User: The target is a glutathione peroxidase from Betaproteobacteria, possibly one domain of it: MTDAIARPELPDHLSIDPSSKFFVAAVFEHDIGIRFNGKDRNDVEEYSVSEGWVKVPAGKTLDRKGRPLLIKLKGTVEAYYR

The starting antibody Fv is: VH: QVQLVQSGAEVKKPGASVKVSCKAFGYTLTDHFIHWVRQAPGQGLEWVGWINPQNGDTNYAQKFQGRVTMTRDTSISTAYMELSRLRSDDTAVYYCARKKNLIGSLDIWGQGTMVTVSS VL: DIQMTQSPSSVSASVGDRVTIACRASESVSYRLNWYQQRPGKAPQLLIYAAKYLRSGVPSRFSGSGSGTDFTLTINSLQPEDFATYYCQQYFTSPWTFGGGTKLEIK

Here is the predicted structure of the unmutated complex.
Amino acid sequence: MTDAIARPELPDHLSIDPSSKFFVAAVFEHDIGIRFNGKDRNDVEEYSVSEGWVKVPAGKTLDRKGRPLLIKLKGTVEAYYR
Amino acid sequence: QVQLVQSGAEVKKPGASVKVSCKAFGYTLTDHFIHWVRQAPGQGLEWVGWINPQNGDTNYAQKFQGRVTMTRDTSISTAYMELSRLRSDDTAVYYCARKKNLIGSLDIWGQGTMVTVSS
Amino acid sequence: DIQMTQSPSSVSASVGDRVTIACRASESVSYRLNWYQQRPGKAPQLLIYAAKYLRSGVPSRFSGSGSGTDFTLTINSLQPEDFATYYCQQYFTSPWTFGGGTKLEIK
Repeated sequence: MTDAIARPELPDHLSIDPSSKFFVAAVFEHDIGIRFNGKDRNDVEEYSVSEGWVKVPAGKTLDRKGRPLLIKLKGTVEAYYR
Repeated sequence: QVQLVQSGAEVKKPGASVKVSCKAFGYTLTDHFIHWVRQAPGQGLEWVGWINPQNGDTNYAQKFQGRVTMTRDTSISTAYMELSRLRSDDTAVYYCARKKNLIGSLDIWGQGTMVTVSS
Repeated sequence: DIQMTQSPSSVSASVGDRVTIACRASESVSYRLNWYQQRPGKAPQLLIYAAKYLRSGVPSRFSGSGSGTDFTLTINSLQPEDFATYYCQQYFTSPWTFGGGTKLEIK
């Protein structure tokens, strides 16, 4: 048990931002998959299952500071452990 | 067991190209971005770029733009980095590393591939 | 490009000592900072992600702190296996950049 982390239930809303109240550190010890409209995506940075959206980079577009522009895509979201 | 296994050491002459492979085991290659990081002997780590194996998108550090090409073959779970017009200061160990989903950390690293460029 | 400056570049310490390694970003990287440990002849290994969260299996004597531009890795009660080079790395903007490294030598 000390060498394995129990797999907590994935939250409805998850953010990678540690300052967000939706950040849950324990889930990141596992391999998380996100399906959007039935297809896996590997570029999701935040999701909400009940509200039906993901936040992803807007292609390769960068702002003046070199950060990817994030866009919200509305659709069917499924979060799961792989 | 999740791991990345890289191709063996290479010795090249200036002006040549090298193509390093990085094979994923224990997970599906398209589930994670692959980053490439190099380390010259006795020096620190230098980011080269990434590839998204799901769609083939890439992002290269400006220093390597025009000389580096990253590709993948999902049918054999393998990512590649090719560096052209080699010069002596390209001598380094080249690592591939897997980006964790949702978090920007590199959680699994290949063993490294030594590329030596000498005349 | 965001430059990451580590200090000191090297440090010698005894088993049981507390060691602090600093990392400064040329502009804010928020919490998007990782720490890696690299033992001689080996690939780097992730220690800390998001500035302060330990990867599973990393001993609790390691801790990370900071946000924005100033970050710290602390090793409490140094052990012989902690002989390595430590790198900070920002993932806030492309290109991702590493600090120059801090080589930790055990007396």

Where is the site?

Reply: It spans hydrophobic target residues around I16, P18, F28 and I32, polar ones such as E29, D31 and N42, and the loop around G66. Numbering is sequential along each chain, and antibody residues are marked heavy or light. All structures and outcomes here are computed, not measured.

User: Is the heavy H32K/N101V candidate worse at binding than the start?

Reply: Yes, it is predicted to be worse, so the start stays. Heavy K32 turns a hydrogen bond with target D31 into a salt bridge. Heavy V101 rests against target N42 but cannot make asparagine's hydrogen bond to the target I32 backbone, a possible cost.

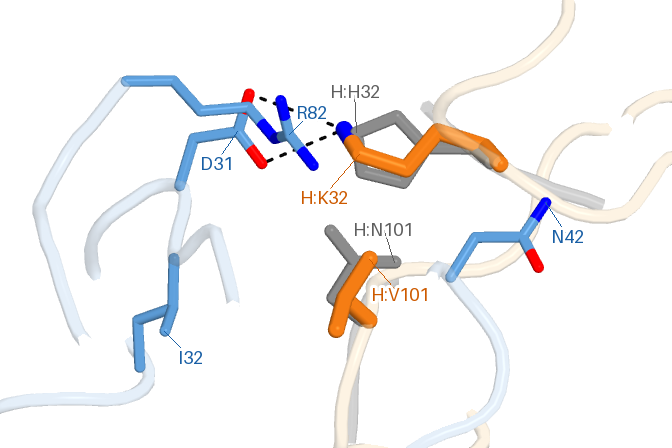
Heavy H32K/N101V near target D31, I32 and N42, with old side chains gray, new ones orange and target residues blue. Throughout, dashed lines are the polar contacts of just the one model drawn; the description keeps to bonds found in a majority of the models.

User: Real talk, is light Y31I/S56A bad news for binding?

Reply: Yes, predicted binding suffers greatly, and the pair is dropped. Light I31 still meets target P18, and light A56 keeps the backbone hydrogen bond to target E29 while losing target I5. These small changes don't explain so large a fall.

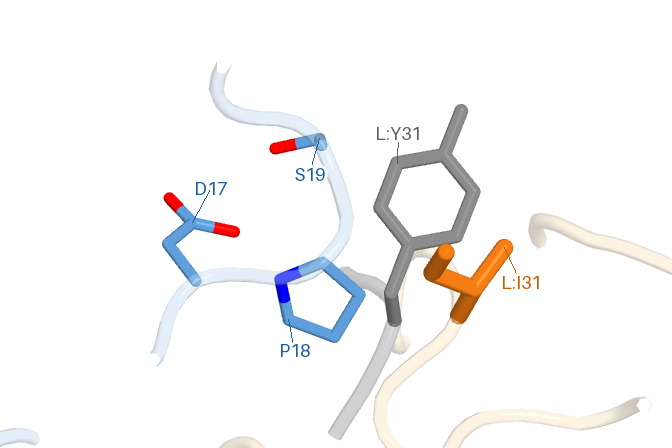
Light Y31I beside target D17, P18 and S19.

User: Is light T93G/S94Y a gain-of-affinity pair?

Reply: Yes, predicted affinity improves, making this the best design so far. Light G93 eases away from target G66, while light Y94 reaches target L62 and P68 and forms a backbone-to-backbone hydrogen bond with G66. A closer fit between the loops may help, though neither substitution is tested alone.

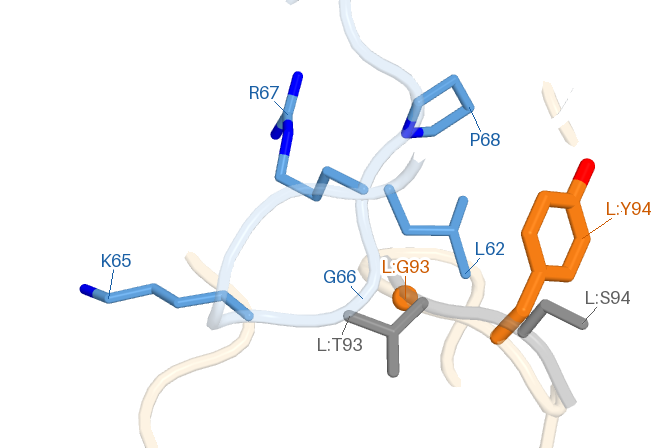
Light T93G/S94Y near target L62, G66 and P68.

User: Would heavy N101S with light S30Y hurt that design's grip?

Reply: No, binding is expected to hold steady, and neither is kept. Heavy S101 exchanges the hydrogen bond to the target I32 backbone for bonds to target D31 and R82, plausibly an even trade. Light Y30 finds no lasting partner.

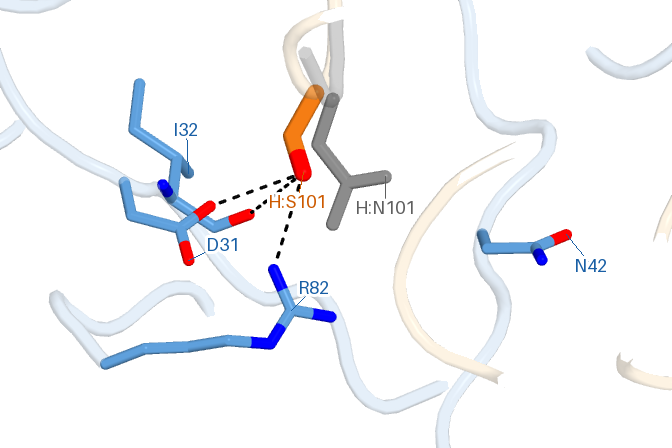
Heavy N101S among target D31, I32 and R82.

User: True or false: heavy H32F/F33H with light A50W/S56N strengthens binding.

Reply: False; predicted binding gets much weaker, so the candidate is discarded. Heavy F32 loses the hydrogen bond to target D31, and light N56 the one to target E29. Heavy H33 bonds to target N42 but leaves D43. Light W50 extends from target P18 to F23 and F28, perhaps crowding a space that suits alanine.

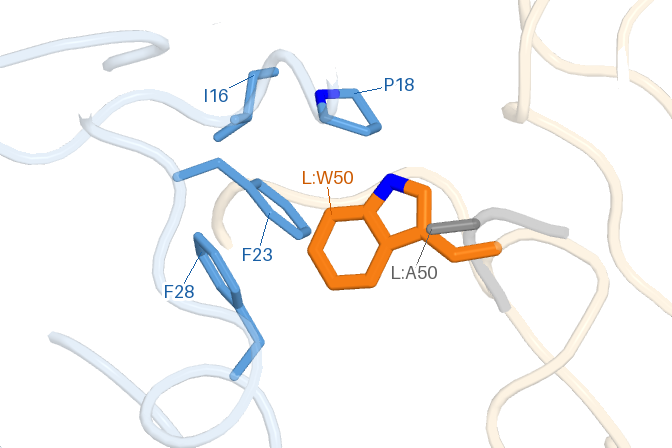
Light A50W near target P18, F23 and F28.

User: Does heavy L102F with light Y94H bind worse than the best design so far?

Reply: No, it is modelled as equivalent and is not adopted. Heavy F102 stays in the same hydrophobic patch, adding target L14 and Y47 and losing E45. Light H94 gives up target P68 but retains L62 and the backbone bond with G66.

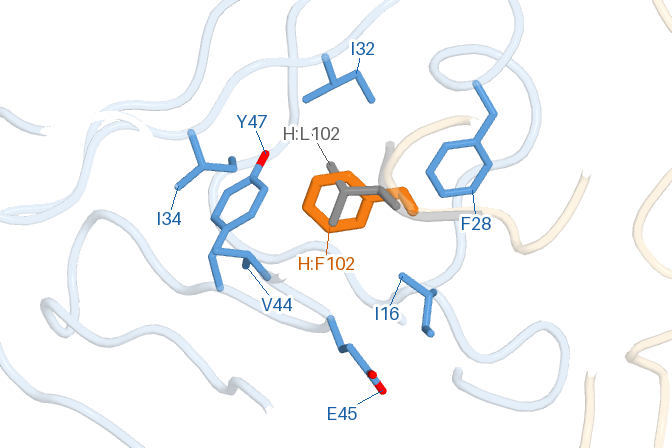
Heavy L102F among target I16, F28, I32 and Y47.

User: Does heavy K100Q with light Y31L bring a gain in affinity?

Reply: Yes, computed affinity improves, and both carry forward. Heavy Q100 keeps the hydrogen bond to the target F28 backbone, shedding lysine's charge and its packing there. Light L31 covers target P18 and S19, as tyrosine does. The contacts leave the gain unexplained.

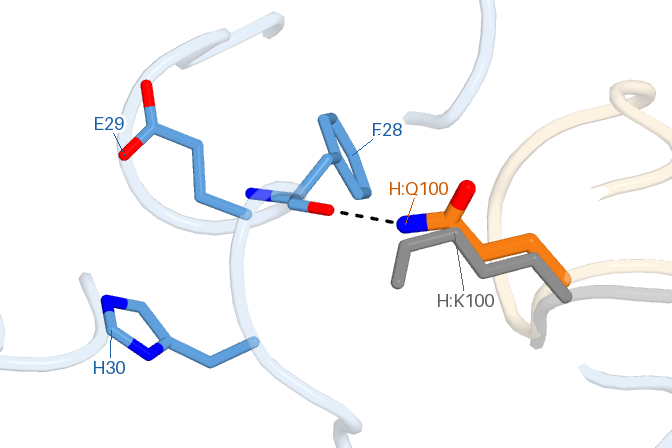
Heavy K100Q beside target F28, E29 and H30.

User: Would heavy Q100K/S105I with light G93S/Y94S loosen the grip?

Reply: No, predicted binding holds steady, and the best design so far stands. Heavy K100 touches target F28 without the hydrogen bond, and heavy I105 makes no stable contact. Light S94 loses target L62 but keeps the G66 backbone bond, while light S93 bonds to the target K65 backbone, possibly compensating.

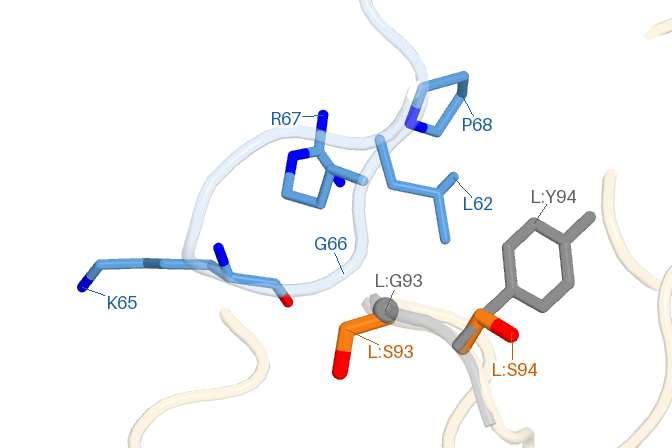
Light G93S/Y94S near target L62, K65 and G66.

User: True or false: heavy F33N/R98K/Q100M/L102Y strengthens binding.

Reply: False; modelled binding is essentially unchanged, so none is retained. Heavy N33 swaps packing for a hydrogen bond to target N42, heavy K98 sits out of contact, and heavy M100 trades the target F28 bond for contact with E29. Heavy Y102 leaves target I16 and F28 but bonds to the I34 and R41 backbones. Gains and losses may cancel.

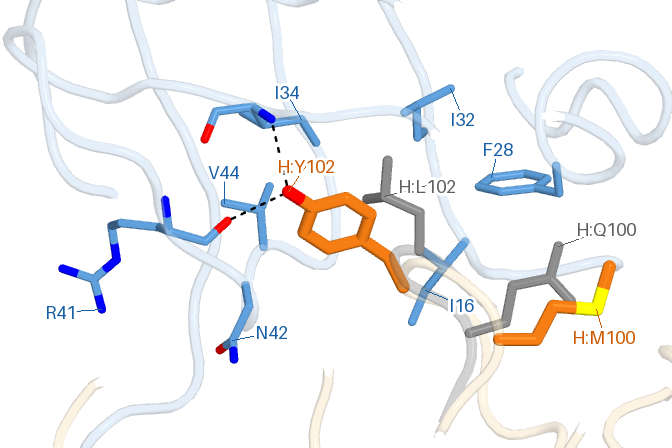
Heavy Q100M/L102Y near target F28, I34 and R41.

User: Is heavy L102M with light L31E worse at binding than the best design so far?

Reply: No, it is predicted to be equivalent and is set aside. Flexible, hydrophobic heavy M102 still lies against target F28, I32 and V44, suggesting this patch accepts several shapes. Light E31 keeps target P18 but loses S19.

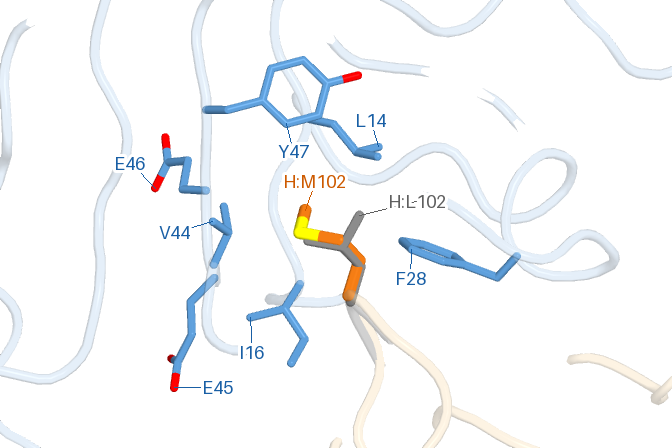
Heavy L102M among target L14, F28 and V44.

User: Real talk, is heavy N101Q with light A50L/Y53F/Y94N bad news?

Reply: Yes, computed binding suffers badly, and all four are dropped. Heavy Q101 moves its hydrogen bond from the backbone of target I32 to that of R41. Light L50 shifts from target P18 to F23, light N94 loses target L62, and light F53 preserves tyrosine's contacts. Bulk at light 50 is again a suspect, among several.

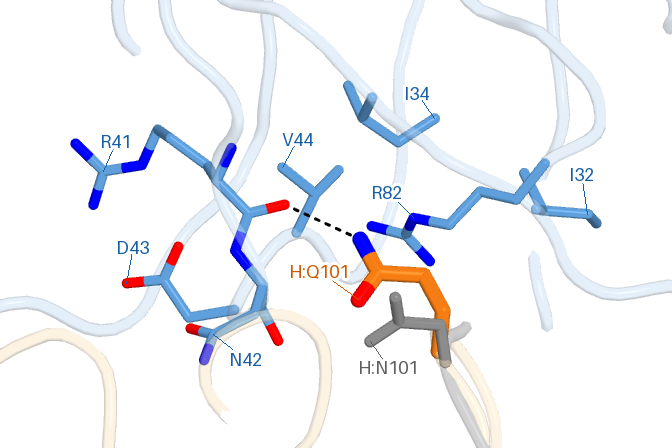
Heavy N101Q near target I32, R41 and N42.

User: Is heavy R98A with light Y53A a gain-of-affinity pair?

Reply: No, predicted affinity is unchanged, and neither carries forward. Heavy R98 only grazes target D31, so alanine has little to lose. Light A53 gives up target F23 and A25, and two heavy-chain hydrogen bonds to the target backbone give way to packing. The ring at light 53 appears dispensable.

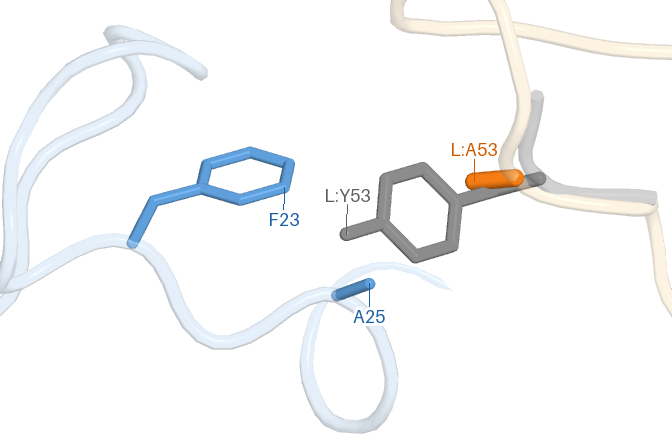
Light Y53A beside target F23 and A25.

User: Would heavy I103L with light Y49W hurt the grip?

Reply: No, binding is expected to stay level, and the pair is left out. Heavy L103 keeps target F28 but loses F23. Light W49 trades a hydrogen bond to the target A25 backbone for packing against F23, A25 and F28, which may make up the difference.

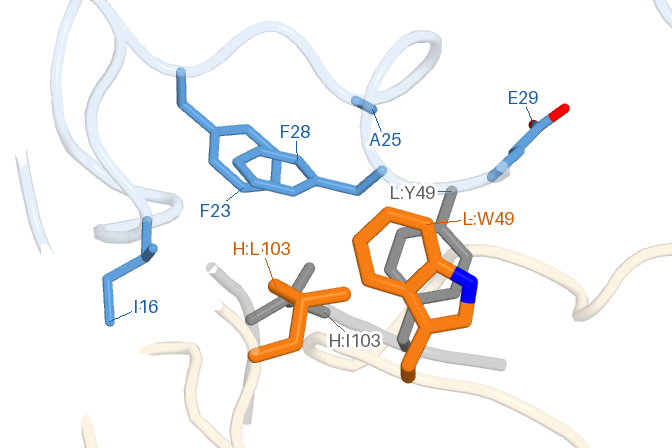
Heavy I103L and light Y49W near target F23, A25 and F28.

User: True or false: heavy D31Q with light A50L strengthens binding.

Reply: False; modelled binding gets far weaker, so both are discarded. Heavy Q31 removes a like-charge pairing with target D40 but reduces the salt bridge with target R82 to a hydrogen bond. Light L50 again leaves target P18 for F23. Either substitution could be responsible.

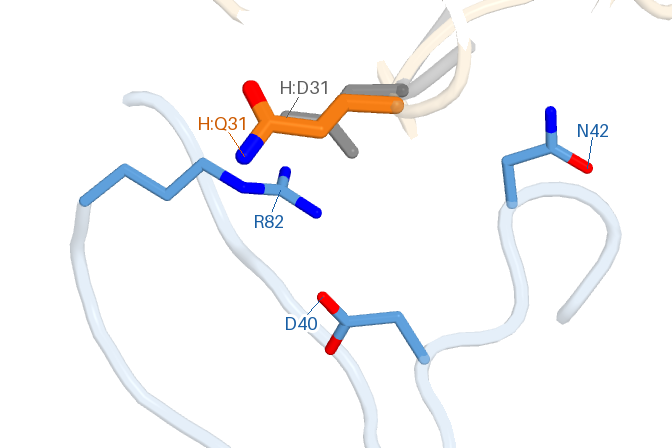
Heavy D31Q near target D40, N42 and R82.

User: Does heavy Q54N/L102F/I103F with light A50W bind worse than the best design so far?

Reply: Yes, it is predicted to be far worse and is rejected. The original residues touch target D40, N42, P18 and the hydrophobic patch, but this candidate has no reliable modelled placement to compare. Three larger aromatic side chains might overfill the interface.

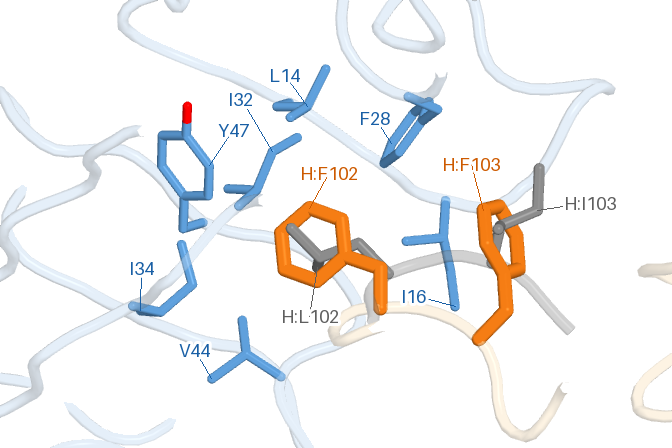
Heavy L102F/I103F with target I16, F28 and I32.

User: Real talk, is heavy N52Q/Q54D bad news for binding?

Reply: Yes, predicted binding suffers, so neither stays. Heavy Q52 still hydrogen-bonds to target N42, but heavy D54 loses the bond to the target D40 backbone and only brushes N42. Aspartate may be too short, and its charge may suit that acidic loop poorly.

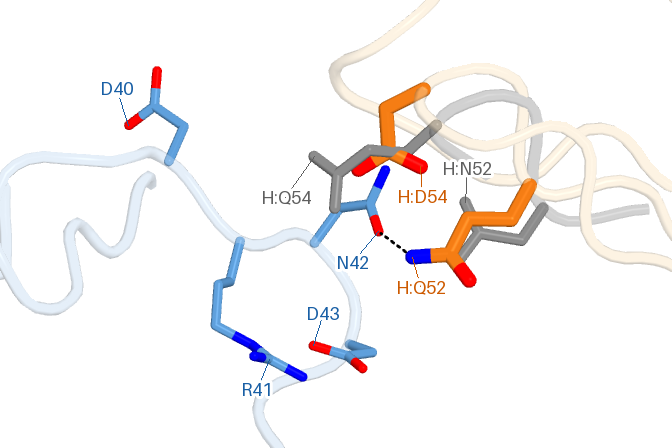
Heavy N52Q/Q54D beside target D40, N42 and D43.

User: Does heavy S105R with light R32Y/Y53N/P95S bring a gain in affinity?

Reply: Yes, predicted affinity improves, and this becomes the best design so far. Where serine has no partner, heavy R105 forms a salt bridge with target E29 and bonds to the F28 backbone. Light Y32 removes a positive charge near target R67, lies against I16 and P18, and hydrogen-bonds to D17 and R67. Light N53 keeps only target A25, light S95 stays out of contact, and light Y94 loses its backbone bond with target G66. Better charge matching plausibly helps, though no substitution is isolated.

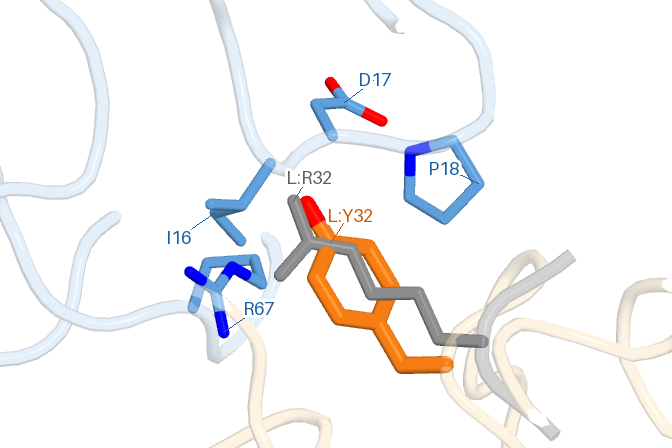
Light R32Y among target I16, D17, P18 and R67.

User: Would heavy L102Y with light Y32R hurt that design's grip?

Reply: Yes, it is expected to weaken binding, and the pair is dropped. Light R32 gains a salt bridge with target D17 but loses I16 and R67. Heavy Y102 again trades target I16 and F28 for backbone hydrogen bonds. Since heavy L102Y also appears in a neutral candidate, losing light Y32 is the likelier cause.

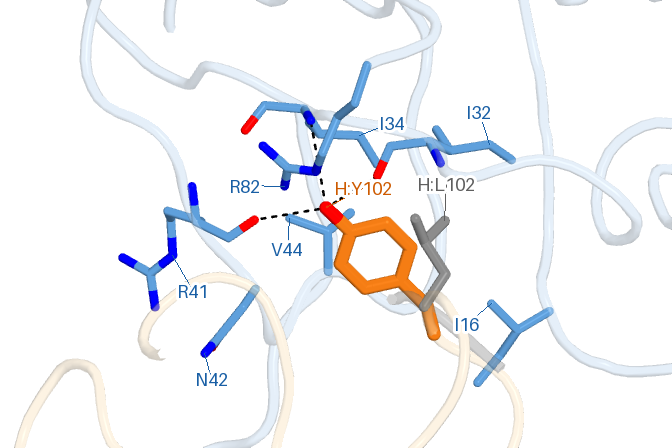
Heavy L102Y near target I16, I34 and R41.

User: Which design is best overall?

Reply: The one with heavy K100Q/S105R and light Y31L/R32Y/Y53N/T93G/S94Y/P95S, predicted to bind far better than the start: VH: QVQLVQSGAEVKKPGASVKVSCKAFGYTLTDHFIHWVRQAPGQGLEWVGWINPQNGDTNYAQKFQGRVTMTRDTSISTAYMELSRLRSDDTAVYYCARKQNLIGRLDIWGQGTMVTVSS VL: DIQMTQSPSSVSASVGDRVTIACRASESVSLYLNWYQQRPGKAPQLLIYAAKNLRSGVPSRFSGSGSGTDFTLTINSLQPEDFATYYCQQYFGYSWTFGGGTKLEIK

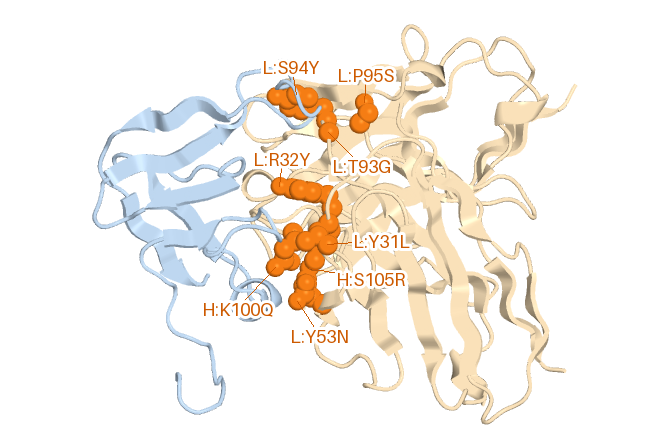
The final complex, with the target pale blue, the binder pale orange and side chains that differ from the start as orange spheres.

User: What does this target want from a binder?

Reply: The predictions favor hydrophobic side chains at heavy 102 and 103 against target I16, F23, F28, I32 and I34, with some freedom of shape. Around them, they favor hydrogen bonds from heavy Q100 and N101 to the target backbone, and from heavy N52 and Q54 to the target loop at D40 and N42. Favored charge pairs are heavy R105 with target E29 and heavy D31 with target R82.

On the light chain, they favor Y32 between target D17 and R67, and light L31 and a small light A50 over target P18. Light Y94 covers the target loop around L62, though histidine and serine are tolerated there.

They disfavor enlarging light A50: every candidate with leucine or tryptophan there is predicted to bind far worse. Light R32, heavy D54, heavy H32K/N101V and light Y31I/S56A also look worth avoiding. Because every candidate combines substitutions, these preferences for single positions remain inferences.